# Editing a minibinder against an ArsR-type HTH protein

The target was an HTH arsR-type domain-containing protein from the unclassified Parcubacteria group.

Target sequence: MPKELEALFNSKVRPKILKLFFQNEKALFSLKEIAKRCQIPKKITKKELERLRKIKLFQVKIQKRKRFYSLNPKFLFLSEIRAMIFRMFPLYLADLKSFFRKDKKIKLLVASGIFLQEKKSPADLLFVEDKIKKSRISRKIKKLESEIGKDIKWTLLSGEEFEYRLKMNDRFLRDIFDHAHKKIIDKLKI

Starting binder: DDDRRRRRAAFELMQRVAPEVIEESGLSRKEKRMLQRLFDMLFGPANDDDRRRFRRRRRRRDD

Here is the predicted structure of the unmutated complex.
Amino acid sequence: MPKELEALFNSKVRPKILKLFFQNEKALFSLKEIAKRCQIPKKITKKELERLRKIKLFQVKIQKRKRFYSLNPKFLFLSEIRAMIFRMFPLYLADLKSFFRKDKKIKLLVASGIFLQEKKSPADLLFVEDKIKKSRISRKIKKLESEIGKDIKWTLLSGEEFEYRLKMNDRFLRDIFDHAHKKIIDKLKI
Amino acid sequence: DDDRRRRRAAFELMQRVAPEVIEESGLSRKEKRMLQRLFDMLFGPANDDDRRRFRRRRRRRDD
Repeated sequence: MPKELEALFNSKVRPKILKLFFQNEKALFSLKEIAKRCQIPKKITKKELERLRKIKLFQVKIQKRKRFYSLNPKFLFLSEIRAMIFRMFPLYLADLKSFFRKDKKIKLLVASGIFLQEKKSPADLLFVEDKIKKSRISRKIKKLESEIGKDIKWTLLSGEEFEYRLKMNDRFLRDIFDHAHKKIIDKLKI
Repeated sequence: DDDRRRRRAAFELMQRVAPEVIEESGLSRKEKRMLQRLFDMLFGPANDDDRRRFRRRRRRRDD
């Protein structure tokens, strides 16, 4: 089977690109931005974008001599593709626990915001980890963002900082816990 | 191995979801056929063997 045909129909590339645009329907993205956000090499990204543009699902806009891609709002089946994307790729809380299962140092992981469709929460994810290594969590968050197509608001606290803020009735933590939230990992038993 | 498993799961999910979306669309019969072909192209299998297997599983048989 030709490699190009196989990439067209069963590529991880296409679902990531589609999710990015249908999660951000009014956005304009350059090739570089799409490749970075989806974590896909630029050559592969460009090839897929041109296929999607060729069928008129995507369009190109030039702004300040820079080439951007967007969904084509005149595409006949746009709403049906949207429905497919959202029904095939819902955000499941169970997937969060699995995604972080090897991160044994996480003492608390709280989900809110986009994961529970809670607009009043100041965070999508709250991590508590005694020995903070922000770069490791940031890398995993970037990976998760590439899979869901949406930026994630997240905060990482040490156990000591978390306890202190709880004691002081910190507004940020109170706002998370006073709105819809779920403790995905809870070694603190709170 | 994990990629193959994920692709099969996504393929099976598409087979369940696509009929629901198409039925709910309110489109004409012609448009529904066009939409099915588009869904197959966007979300369907990558190779000819998987495509033939996919089409056979999608075909309805009256009981």

All structures and outcomes were computed rather than measured, with the effect of each sequence change read from a prediction model's score for the interface.

## The flanks and center of the interface

The first mutant combined A46Q, in the loop after binder helix 2, with R51S in helix 3. Neither original residue had a steady target contact. It ranked about the same, so the starting design was kept. Binder Q46 found no partner, S51 grazed target I55, and binder M14 lost contact with target M88.

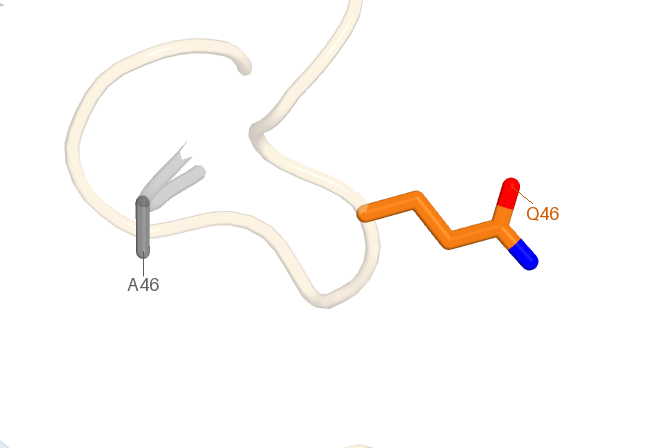
A46Q, with the old binder laid onto the new pose, the old side chain gray and the new orange; target residues, blue in other close-ups, are too distant to draw. Each close-up shows one of several predicted models, with close polar atoms joined by dashes; only those that persist from model to model count as bonds in the text.

L35M changed a helix 2 leucine that lay against target F77 and E80, while N47A and D48Y changed residues without steady contacts. Predicted affinity decreased sharply. The model could not place the binder reliably, so any explanation was tentative, but flexible methionine may have filled the site less well than branched leucine.

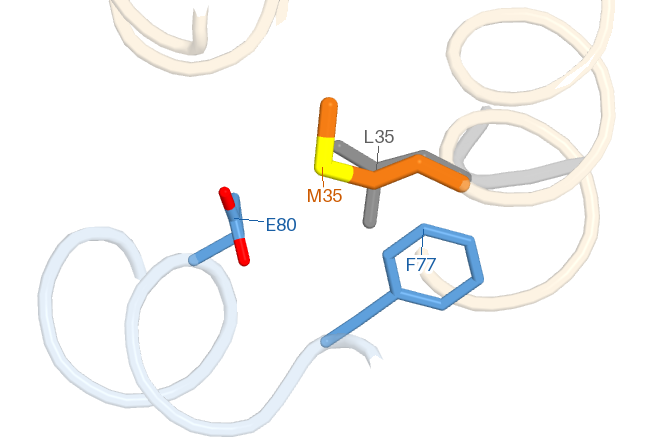
L35M beside target F77 and E80.

R7Y, E24K and F43I came together. In helix 1, R7 had no steady partner and E24 formed a salt bridge with target R87; in helix 2, F43 nestled among target L18, M84, I85 and M88. The mutant ranked far worse. The binder shifted, and its I43 retained only target M84 and M88, while K24 lost the bridge and V21 left target M84 and R87. New contacts, from Y7 to target L8 and S11 and from E31 to target F77, apparently could not offset the missing ring and reversed charge.

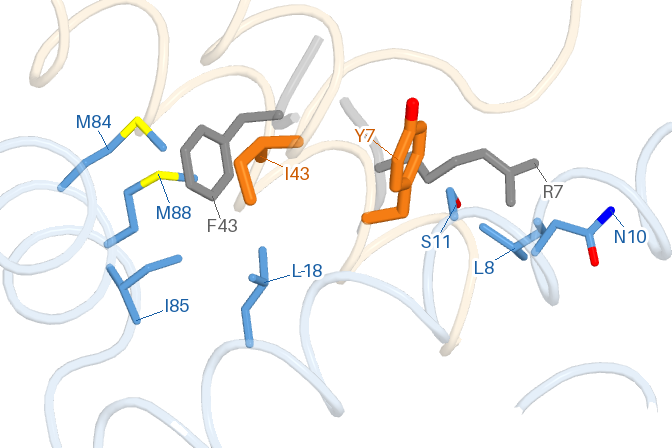
F43I and R7Y with target L8, S11, L18, M84, I85 and M88.

E20G removed another helix 1 salt bridge to target R87, L42H replaced a helix 2 leucine touching target I81, and R51M altered a residue with no steady contact. This design was predicted to bind far worse. Its placement was uncertain; a polar histidine in a hydrophobic patch, the lost bridge or a helix-loosening glycine could each have contributed.

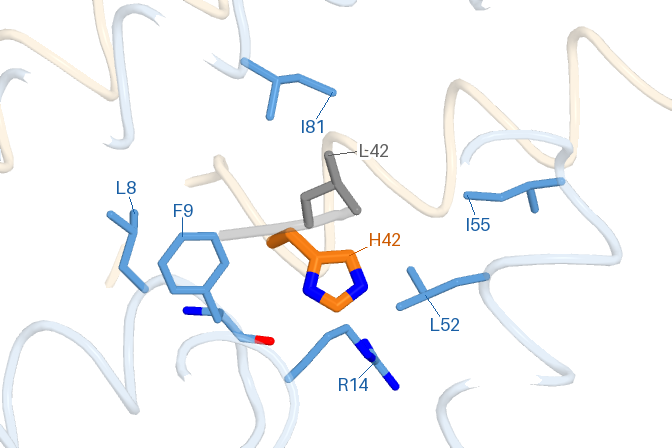
L42H among target L8, F9, R14, L52, I55 and I81.

## Around target F77 and E80

A18L and S25D changed small helix 1 residues that met target M84 and E80, respectively, and L38I changed a helix 2 contact with target F75, F77 and I81. The result was far inferior by the score, with no dependable binding geometry. Aspartate may have been repelled by target E80, or the reshaped hydrophobic side chains may have fitted poorly.

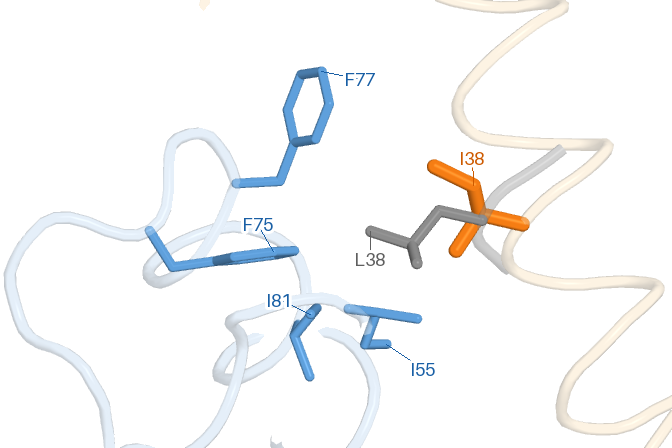
L38I laid onto the earlier design's pose, with target I55, F75, F77 and I81.

Next came R7A, L27F and F39N. Binder R7 had no steady partner, L27 in the loop before helix 2 touched target F77, and F39 in that helix covered target E80, I81 and M84. Predicted affinity fell steeply, and the model settled on no clear complex. Polar asparagine plausibly suited the hydrophobic surface poorly, though the bulkier loop residue may also have mattered.

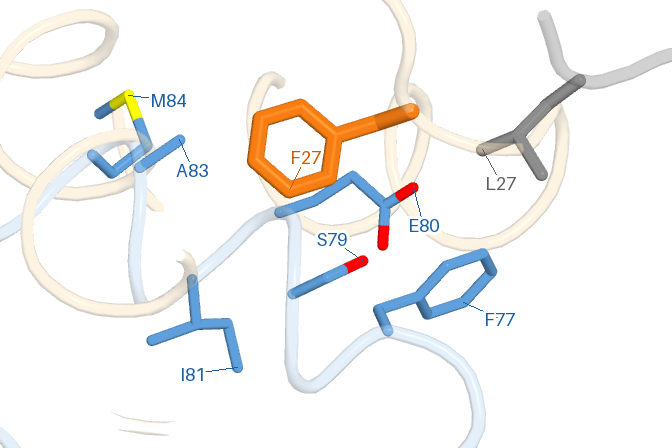
L27F laid onto the earlier design's pose, with target F77, S79, E80, I81, A83 and M84.

## Binder helix 2 and its neighbors

M41V and A46R were paired. Binder M41 leaned on target I55 and made a backbone hydrogen bond to target R14, whereas A46 had no lasting contact. The mutant ranked far worse and could not be positioned with confidence. Short, beta-branched valine may have disturbed the end of helix 2, or arginine may have been unwelcome near target R14.

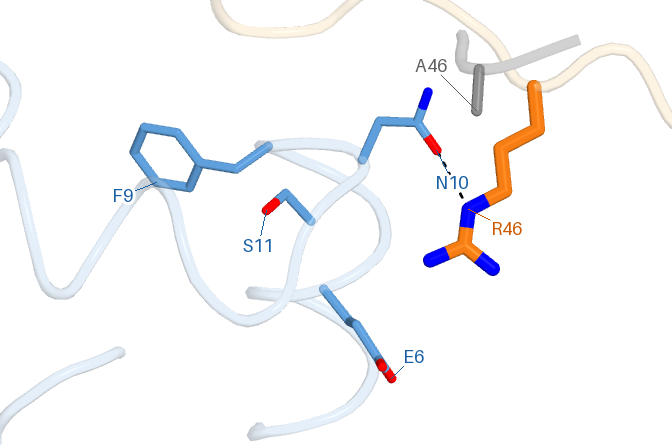
A46R with target E6, F9, N10 and S11.

R7H, at a position without steady contacts, accompanied F43V, which replaced the ring lying among target L18, M84, I85 and M88. Binding was predicted to be much worse. No reliable arrangement emerged, but valine was probably too small to span that hollow.

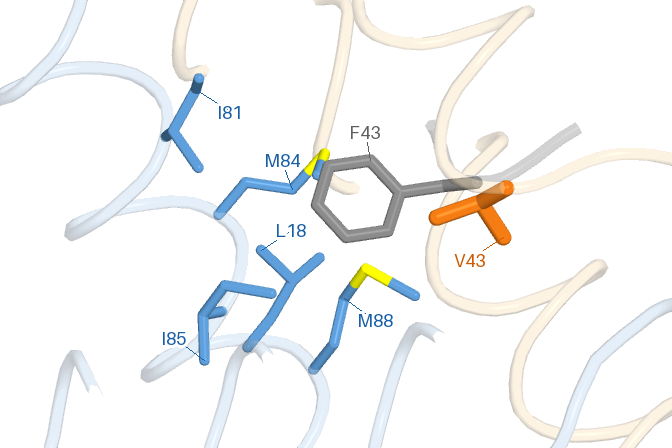
F43V among target L18, I81, M84, I85 and M88.

F43K put lysine at the same site, and L35F enlarged the residue facing target F77 and E80. By the score, this mutant was greatly inferior. With the complex unresolved, the cost of burying a charge among hydrophobic side chains was a plausible but unisolated cause.

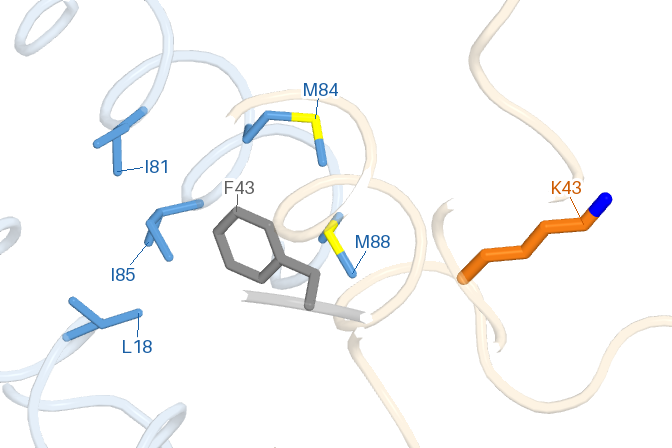
F43K laid onto the earlier design's pose, with target L18, I81, M84, I85 and M88.

M14I in helix 1, L27M in the loop and L42V in helix 2 replaced residues touching target M88, F77 and I81, respectively. Predicted affinity decreased greatly, and the binder's position became doubtful. All three residues stayed hydrophobic, suggesting that length or branching mattered at one or more of these sites.

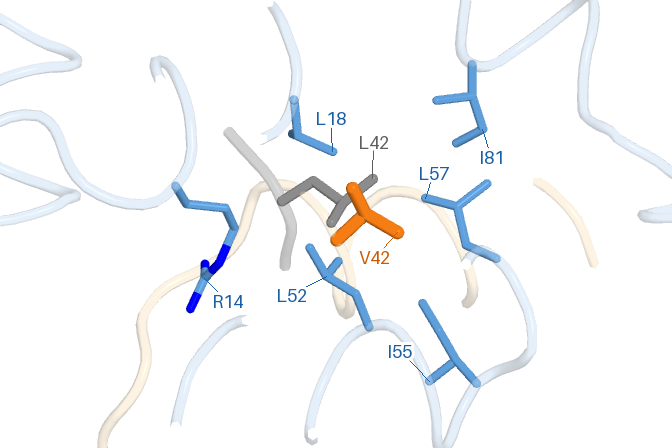
L42V with target R14, L18, L52, I55, L57 and I81.

F43Y added a hydroxyl to the ring facing target L18, M84, I85 and M88, while A46K added a charge at the unengaged loop position. The pair ranked much worse, yielding no trustworthy complex. The hydroxyl may have been buried without a partner, or lysine may have been repelled by nearby basic target residues.

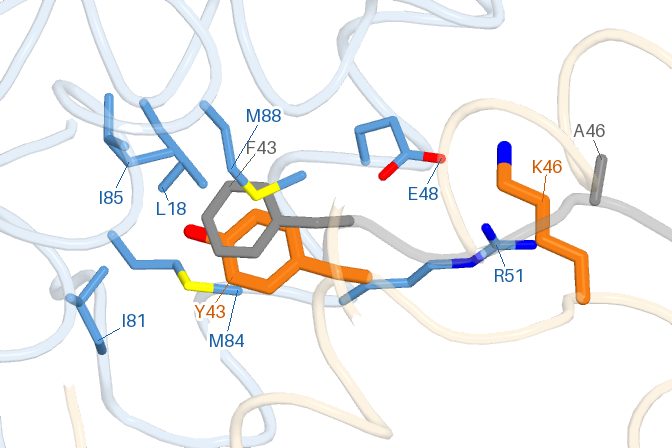
F43Y and A46K with target L18, E48, R51, I81, M84, I85 and M88.

L27I and L35W altered residues resting on target F77, with L35 also meeting target E80; P45L replaced a loop proline that had no steady contact. The mutant was predicted to bind far worse. Its orientation was unclear, but tryptophan may have crowded the interface, and losing proline may have loosened the loop.

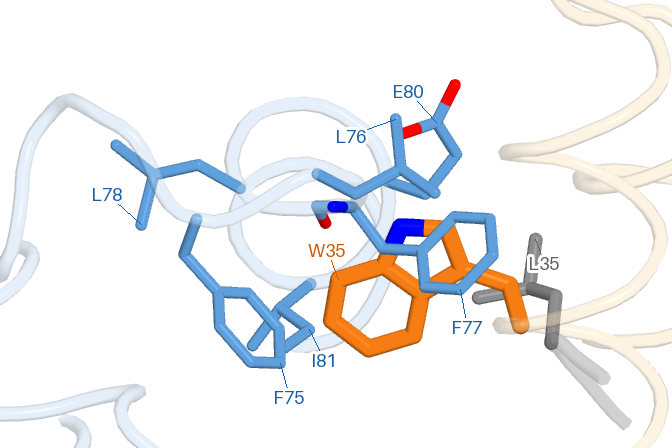
L35W laid onto the earlier design's pose, with target F75, L76, F77, L78, E80 and I81.

E24I removed a salt bridge to target R87, and L42F enlarged the residue against target I81. Predicted affinity dropped sharply. The model offered no firm placement, leaving both the lost charge pair and an oversized ring as possible causes.

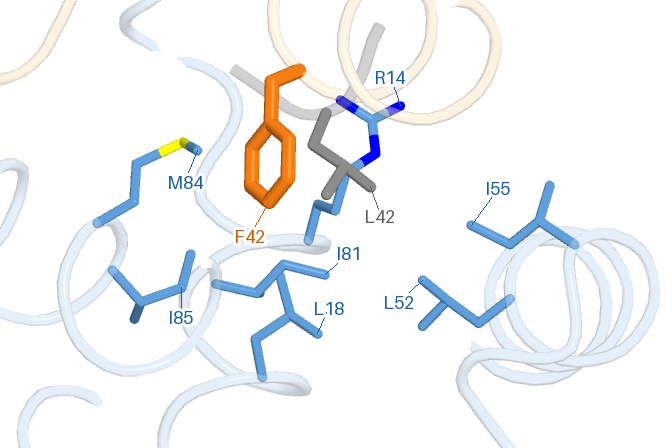
L42F among target R14, L18, L52, I55, I81, M84 and I85.

M34E changed a helix 2 residue touching target F77, and A46E changed the loop alanine that lacked a steady partner. This mutant ranked better and became the best design so far, so both edits were carried forward. Binder E34 still lay against target F77, and E46 just brushed target R14. Attraction to that basic region would fit the earlier mutants, in which glutamine at position 46 accompanied no change and arginine or lysine accompanied large losses. However, no salt bridge appeared there, and none of these edits was tested alone.

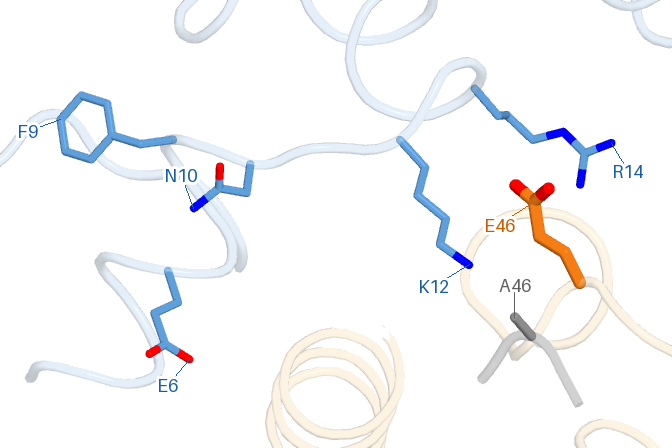
A46E with target E6, F9, N10, K12 and R14.

## Binder helix 1 and the surface around target M84

A9I, V21I and S25N all lay in helix 1. In the best design so far, A9 touched target K3, V21 sat among target E80, A83, M84 and R87, and S25 met target E80. The mutant was far inferior by the score and had no well-defined binding mode. Every edit added bulk, which may have kept the helix from seating closely.

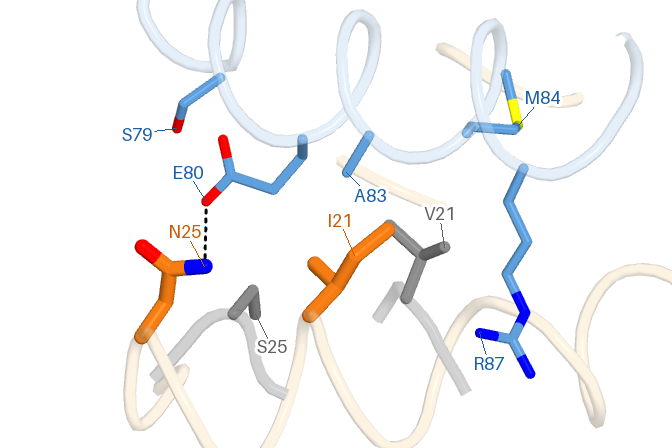
V21I and S25N with target S79, E80, A83, M84 and R87.

A9R and A10L in helix 1 were combined with F39L in helix 2. Binder A9 had touched target K3, A10 had grazed target M88, and F39 had covered target E80, I81 and M84. Predicted affinity increased over the best design so far, and all three edits were kept. Binder R9 had no steady contact, L10 reached target P15 and F89, and L39 retained only target M84, which binder F43 no longer touched. The new hydrophobic contacts of L10 may have driven the gain, while leucine at position 39, unlike asparagine, kept that site nonpolar. The individual effects were not separated.

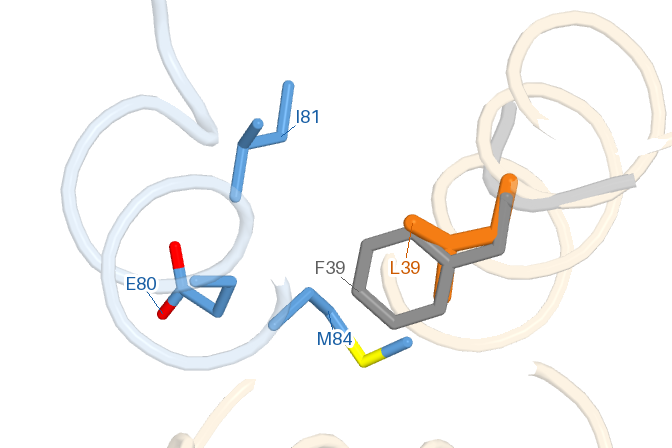
F39L beside target E80, I81 and M84.

## The whole interface

The best design overall carried A9R, A10L, M34E, F39L and A46E. It ranked far better than the start, and its interface was predicted with confidence.

Final binder: DDDRRRRRRLFELMQRVAPEVIEESGLSRKEKRELQRLLDMLFGPENDDDRRRFRRRRRRRDD

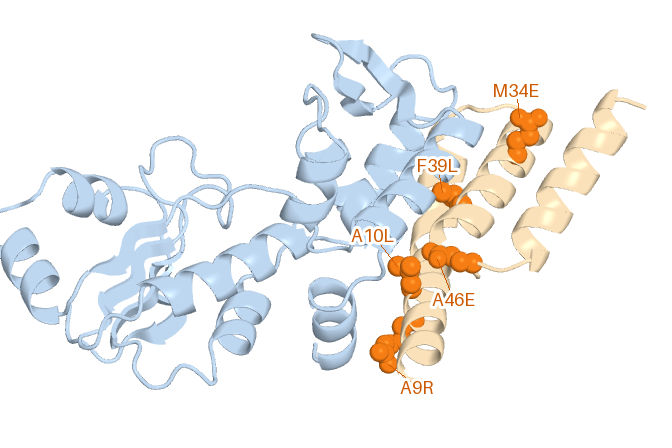
The final complex, with the target pale blue, the binder pale orange and side chains that differ from the start as orange spheres.

The predictions favored a closely fitted hydrophobic face. Binder L27, L35 and L38 gathered around target F77, M41 and L42 met target I55 and I81, and F43 reached target L18, I85 and M88. Along helix 1, L13, M14, V17, A18 and V21 covered the surface around target M84 and M88. Leucine at binder position 10 extended this face to target P15 and F89, and position 39 accommodated leucine or phenylalanine.

At the edges, the favored design kept glutamates at binder positions 20 and 24 to pair with target R87, and backbone hydrogen bonds from positions 41 and 42 to target R14. It also had a small serine at 25 and glutamates at 34 and 46.

Because edits always came in groups, the warnings were tentative. The predictions argued against replacing binder F43, reshaping the leucines at 27, 35, 38 and 42, and adding bulk at 18, 21 or 25. They also disfavored polar residues at 39 or 42, losing the acids facing target R87, and a positive charge at binder position 46.